# Designing a nanobody against a Flavonifractor peptidoglycan binding-like protein

How can one binder satisfy both greasy helices and polar loops? This site on a peptidoglycan binding-like domain-containing protein from Flavonifractor presents both. Nonpolar side chains gain from being covered, whereas backbone groups taken out of water need new hydrogen-bond partners. All structures here are computed, and every effect on binding is a prediction, not a measurement.

Target sequence: MYDWTPIPPGGRSAALQPAQAMFLELSQVLNGPQPGPVDGRHSGTSIQNVLWLQRMLGQAQTGVLDGPLFFRLAHLHRLCRRCGGT

Starting nanobody: EVQLVESGGGLVQPGGSLRLSCAASGVTVSTAGVGWFRQAPGKGREFVATHKIGGGIERTNYADSVKGRFTISRDNAGNSVYLQMNSLRAEDTAVYYCLFNELIVRGGMEVRRYWGQGTQVTVSS

A model of the two together, with the target as the first chain:
Amino acid sequence: MYDWTPIPPGGRSAALQPAQAMFLELSQVLNGPQPGPVDGRHSGTSIQNVLWLQRMLGQAQTGVLDGPLFFRLAHLHRLCRRCGGT
Amino acid sequence: EVQLVESGGGLVQPGGSLRLSCAASGVTVSTAGVGWFRQAPGKGREFVATHKIGGGIERTNYADSVKGRFTISRDNAGNSVYLQMNSLRAEDTAVYYCLFNELIVRGGMEVRRYWGQGTQVTVSS
């Protein structure tokens, strides 16, 4: 699915919640991501986690969650489940 | 080549203390999620503690059975992870393993998980 509306810092969208849930799970395994609420509000730790992912991928650190970045996040989440979390 | 070498185990009486060390090479402690697990005879490997840093904030988690008695820490300069174990009980007898989870982004994404060889802790009268 590639019809994502980008979610900028300060934005709000129910579509952000799956990403927030994935970052929460990643924070239990990896250094870098922070646990935060799964509430669809793109503020605080939500922004910090997107910036972290962008930095790890060598991308511009805009804090914007778009479709391509969401797919990269989902891939990373799958890899961490294969490693069998903590 | 990644190597994790645990040390500091031994025989100790109940109520005693031990400090476990995990010296890492081939992986950078500061970029990894780190933890300790343990395995008692005839049982599966169980979670003990984790330490992570995100956004400059340190976070630790502990198994309920060790909360208040054990403290995980890391020394980025010495590329090492520690487990301070106080008020030891017979039930803490196990082989203790350190664990590193490392995200590698080079040509693709990869998450690697490394285990040490283990150090024996025995708590006995």

Numbering runs sequentially along each chain, not by an antibody scheme. At the outset, the binder's CDR1 and CDR2 meet the target around N31, while CDR3 lies against its helices. Each step mutates the template, the best design so far, and is compared with it.

1. Problem: Determine whether the L99->R variant retains, exceeds or falls short of the template's predicted binding. Solution: It exceeds it. The binder's L99, in CDR3, has no lasting contact with the target. Arginine hydrogen-bonds to the backbone of target T86, and binder R113 gains a bond to the backbone of target G85. A long hydrogen-bond donor seems well suited to reaching this terminal loop. The variant becomes the template.

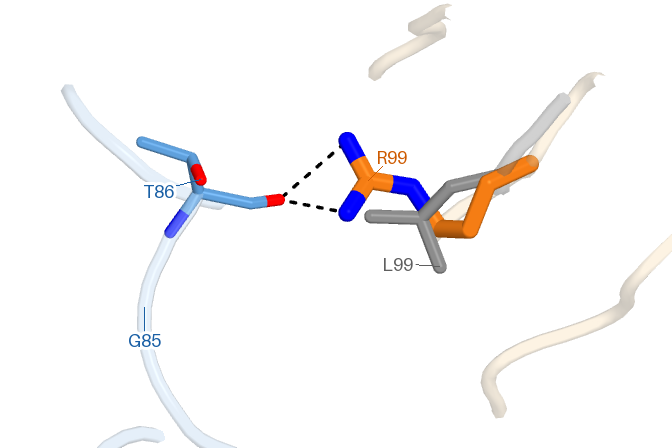
L99->R beside target G85 and T86, with the old side chain in gray, the new one in orange and target residues in blue. Dashes in these pictures mark polar contacts in a single prediction; a bond that most other predictions lack is treated as absent in the text.

2. Problem: Estimate whether I53->S improves, impairs or maintains predicted binding. Solution: It likely maintains it. In CDR2, the binder's I53 uses its backbone to hydrogen-bond with target N31 and G32. Serine preserves those bonds and adds a side-chain bond to N31, which may only replace one with water. The template is unchanged.

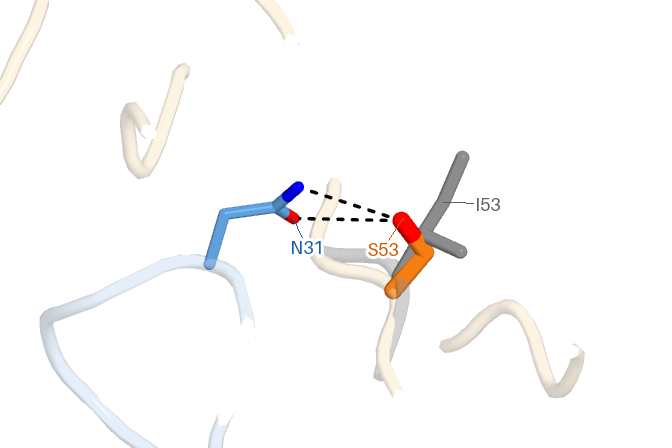
I53->S beside target N31.

3. Problem: Does A32->D strengthen the binder's modelled hold on the target? Solution: No, predicted binding gets much weaker. The binder's A32, in CDR1, only grazes target N31, and the aspartate variant has no reliably modelled pose. A charge may be costly in this partly enclosed spot, though no contacts are available to confirm that. The mutation is dropped.

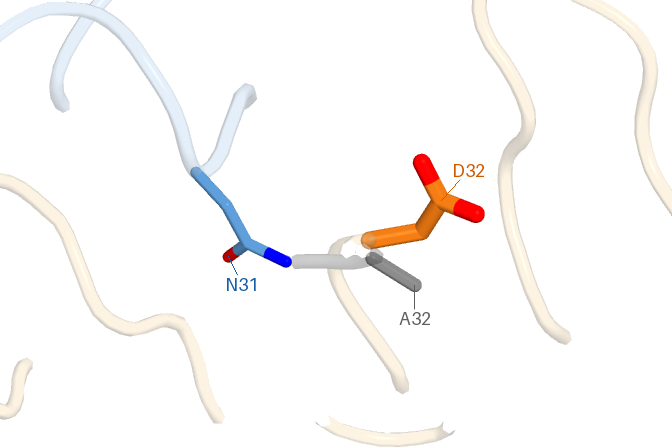
A32->D beside target N31.

4. Problem: Tighter or looser binding after R99->F and L103->K? Solution: Much looser, by prediction, and the pose becomes uncertain. Phenylalanine cannot make binder R99's hydrogen bond to target T86. Lysine brings a charge to the CDR3 position where L103 rests against target L30, W52, M56 and L76, a largely nonpolar patch. Either mutation could be responsible, and neither is kept.

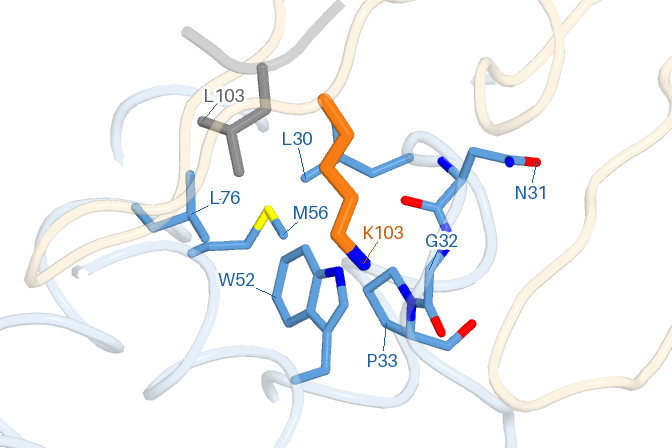
L103->K, with the variant laid onto the earlier design's pose, near target L30, W52, M56 and L76.

5. Problem: How does the variant with R99->L and R113->K compare with the template in predicted affinity? Solution: It falls short. Returning binder position 99 to leucine removes its bond to target T86. Also in CDR3, K113 keeps arginine's bond to the backbone of target C83 but loses the one to G85. Both losses undo gains from step 1, so lysine's own effect is unclear. Both arginines stay.

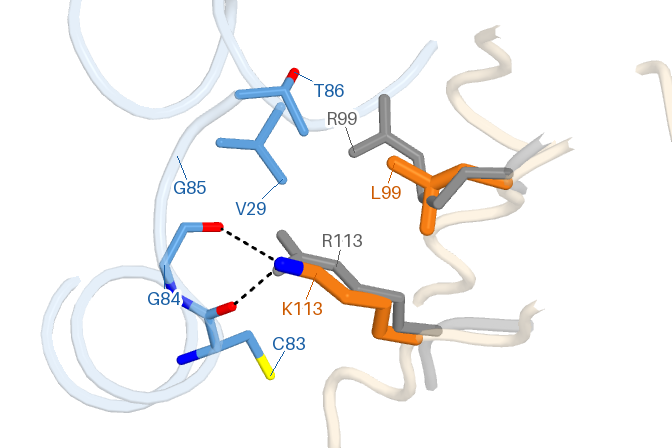
R99->L and R113->K near target C83, G85 and T86.

6. Problem: True or false: L103->Y with M109->L strengthens predicted binding. Solution: False; it gets far weaker, with no dependable pose. In the template, binder L103 covers its nonpolar patch while M109, also in CDR3, lies against target L57, R72, H75 and L76. Tyrosine may be too bulky for the first site, or branched leucine may fit the second poorly. The template stands.

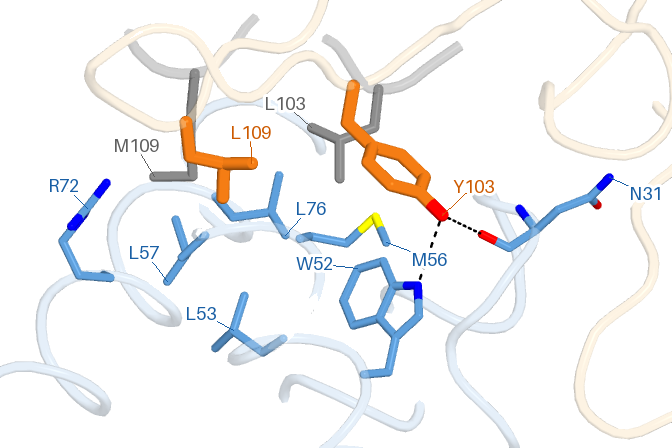
L103->Y and M109->L near target W52, M56, L57, R72 and L76.

7. Problem: Determine whether the variant with L103->V and M109->Y retains, exceeds or falls short of the template's predicted binding. Solution: It falls far short, and its placement is again uncertain. Valine may be too short to reach the target's L30 and W52, while tyrosine brings a hydroxyl toward the target's helical leucines. Every replacement of binder L103 so far accompanies a large loss, which suggests that leucine matters, although none is tested alone. Both mutations are discarded.

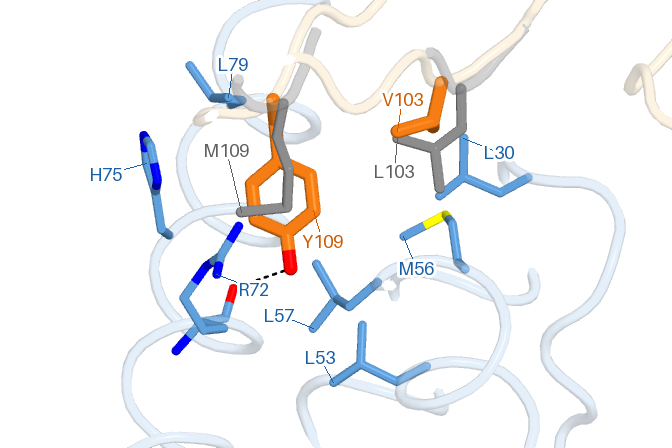
L103->V and M109->Y near target L30, M56, L57, R72 and H75.

8. Problem: Estimate whether S30->G with G54->L improves, impairs or maintains predicted binding. Solution: It likely impairs it severely, leaving no trustworthy pose. Binder S30, in CDR1, hydrogen-bonds to target N31 through its backbone, and G54, in CDR2, skims target G32, P33 and Q34. Glycine could loosen the first loop, or leucine could crowd the second against the target. Neither is carried forward.

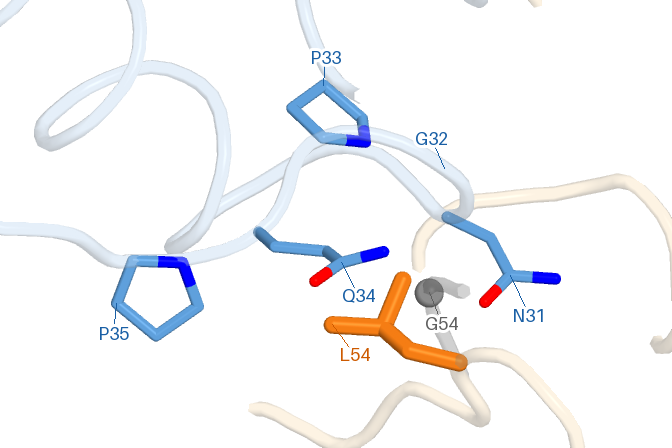
G54->L beside the target loop from N31 to P35.

9. Problem: Do I57->L and M109->Q strengthen the binder's modelled hold? Solution: No, predicted binding gets weaker. Binder position 57, in CDR2, only brushes target Q34 with either side chain. Q109 still lies against target L57 and H75 and hydrogen-bonds to R72, but gives up methionine's packing with R72 and L76. The new bonds may not repay the lost nonpolar contact, though the paired mutation leaves this an inference. The template is retained.

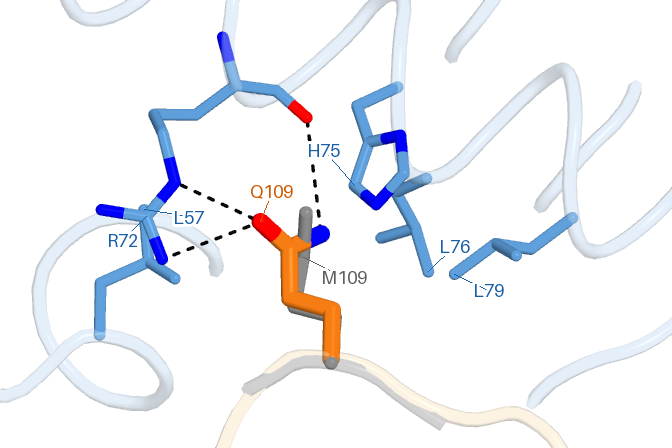
M109->Q among target L57, R72, H75, L76 and L79.

10. Problem: Tighter or looser binding after T31->S and G33->Q? Solution: Looser, the prediction says. In CDR1, binder position 31 remains marginal to target N31. Where G33 makes only glancing contact, glutamine bonds to the backbone of target Q28 and presses against V29, L30 and N31. However, binder K52 rearranges its contacts, and I53 loses its backbone bond to target G32. The added bulk may disturb CDR2's fit. Both mutations are left behind.

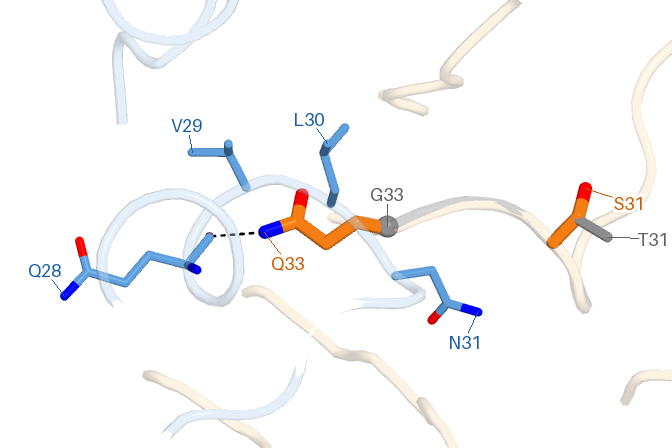
T31->S and G33->Q beside target Q28, V29, L30 and N31.

11. Problem: How does the variant with K52->Q and I53->S compare with the template in predicted affinity? Solution: It outperforms it. In CDR2, Q52 keeps lysine's packing against target Q28 and L30 but no longer lies against S27, and S53 again adds a bond to target N31. Serine alone makes little difference in step 2, which points to glutamine or the combination. A neutral side chain may be easier to bury here, since the contacts offer no clear explanation. Both mutations enter the template.

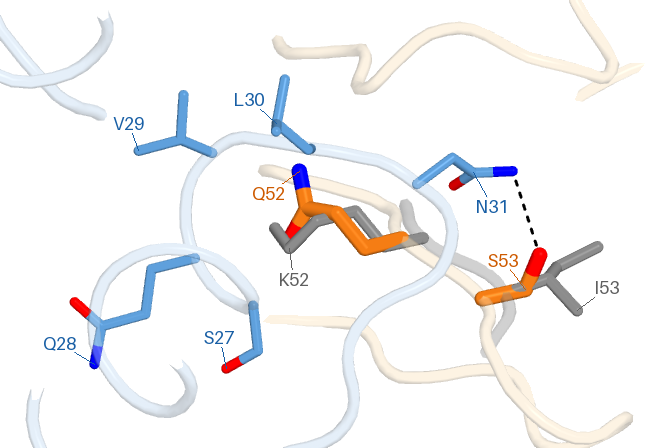
K52->Q and I53->S beside the target stretch from S27 to N31.

12. Problem: True or false: R59->F with M109->F strengthens predicted binding. Solution: True, it improves. In CDR2, F59 gives up arginine's bond to the backbone of target S27 and lies against Q34 as well as P35. F109 keeps contact with target L57, R72 and L76 and exchanges H75 for L53, while binder G107 gains a backbone bond to target R72. Flat, nonpolar rings plausibly suit both the proline and the leucines, but their contributions cannot be separated. This variant is the new template.

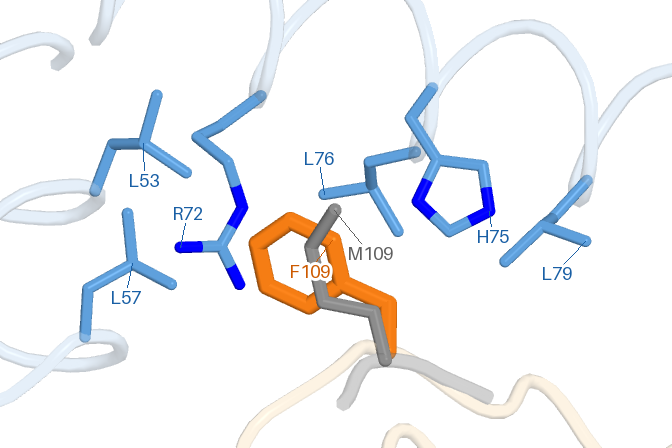
M109->F among target L53, L57, R72, H75 and L76.

13. Problem: Determine whether the variant with T31->H and Q52->Y retains, exceeds or falls short of the template's predicted binding. Solution: It falls far short. Binder H31, like threonine, scarcely meets target N31. Y52 preserves glutamine's packing against target Q28, V29 and L30 and even adds a bond to the Q28 backbone. These contacts do not explain the loss, though either ring might strain its loop. Neither mutation is adopted.

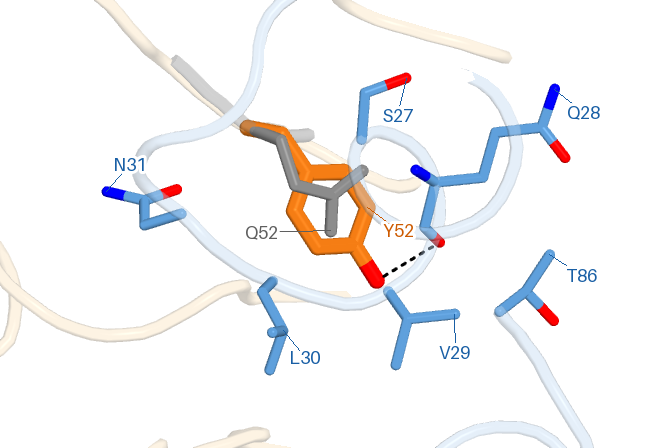
Q52->Y near target Q28, V29, L30 and N31.

14. Problem: Estimate whether N101->V improves, impairs or maintains predicted binding. Solution: It likely maintains it. Binder N101, in CDR3, bonds to the backbones of target V29 and T86 and rests against V29. Valine keeps only the packing, while binder V111 gains contact with target L79. Nonpolar contact may offset the missing bonds. The template keeps asparagine.

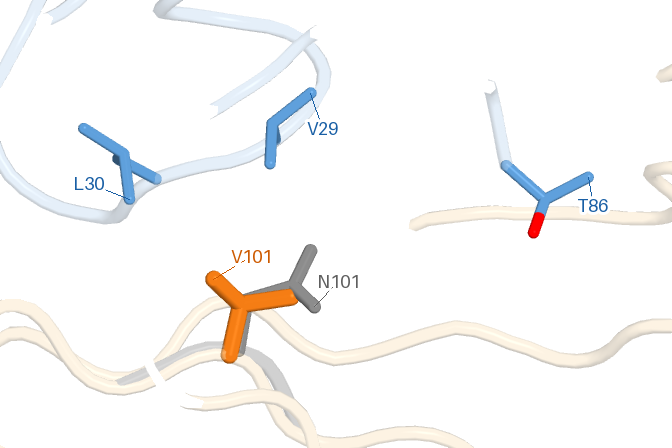
N101->V near target V29, L30 and T86.

15. Problem: Do A32->L and N101->M strengthen the binder's modelled hold? Solution: No, predicted binding stays roughly where it is. Binder L32 gains a backbone bond to target N31, and M101 trades asparagine's hydrogen bonds for packing against target L30 as well as V29. Binder L103 and V111 pick up target L76 and L79, respectively, while R113 loses a bond to target T86. Leucine's acceptance at position 32 suggests that aspartate's trouble in step 3 is charge rather than size. The template does not change.

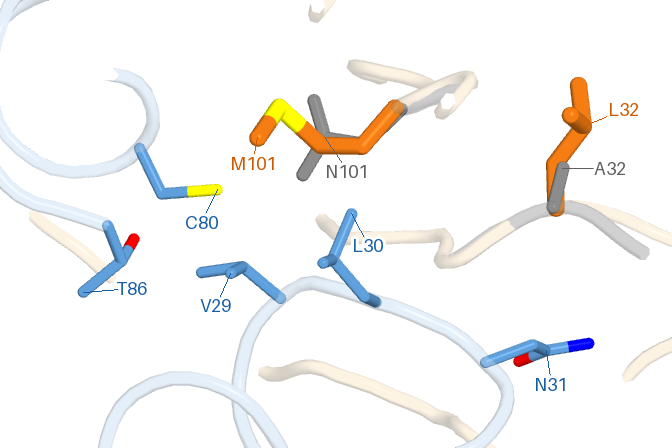
A32->L and N101->M near target V29, L30, N31 and T86.

16. Problem: Tighter or looser binding after Q52->D? Solution: Looser, as modelled. Binder D52 leaves glutamine's contacts with target Q28, V29 and L30 for N31 and G32, bonding to the G32 backbone. Binder R113 gains contact with target G84 but loses its bond to T86. A short, charged side chain appears unable to cover the surface that glutamine reaches. Q52 remains.

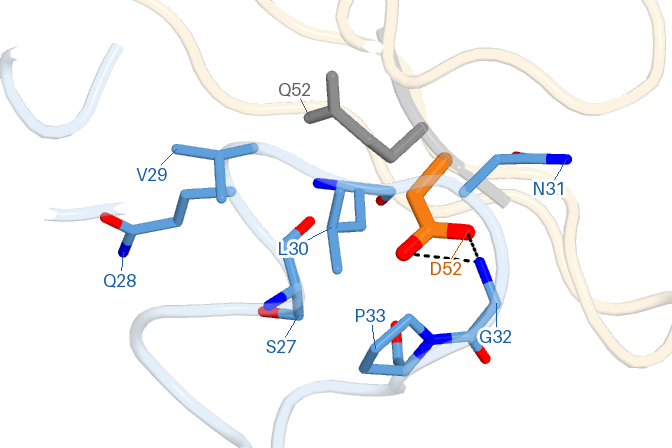
Q52->D beside the target stretch from S27 to P33.

The best design is the template from step 12. It carries K52->Q, I53->S, R59->F, L99->R and M109->F, and is predicted to bind far better than the starting nanobody, with a confidently modelled interface.

Final nanobody: EVQLVESGGGLVQPGGSLRLSCAASGVTVSTAGVGWFRQAPGKGREFVATHQSGGGIEFTNYADSVKGRFTISRDNAGNSVYLQMNSLRAEDTAVYYCRFNELIVRGGFEVRRYWGQGTQVTVSS

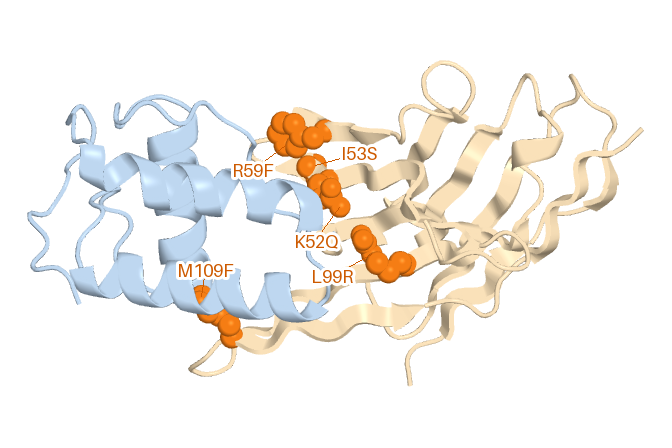
The whole final complex, with the target in pale blue, the binder in pale orange and side chains that differ from the start as orange spheres.

What does this target want? On its helices, the predictions favor nonpolar binder side chains: leucine at 103 against target L30 and W52, and phenylalanine at 109 against target L53, L57, R72 and L76. Along its loops, they favor arginines at binder 99 and 113 for the backbone of target C83 and T86, glutamine at 52 over target Q28 to L30, and phenylalanine at 59 over target Q34 and P35. Binder S30, S53 and framework R74 supply hydrogen bonds around target N31, while position 101 accepts asparagine, valine or methionine.

The predictions disfavor aspartate at binder 32 or 52. On the less certain evidence of paired mutations, they also argue against replacing L103, putting a polar group at 109 or adding bulk at 33, 52 or 54. An extra hydrogen bond is no guarantee of better predicted binding, especially when it comes at the cost of existing contacts.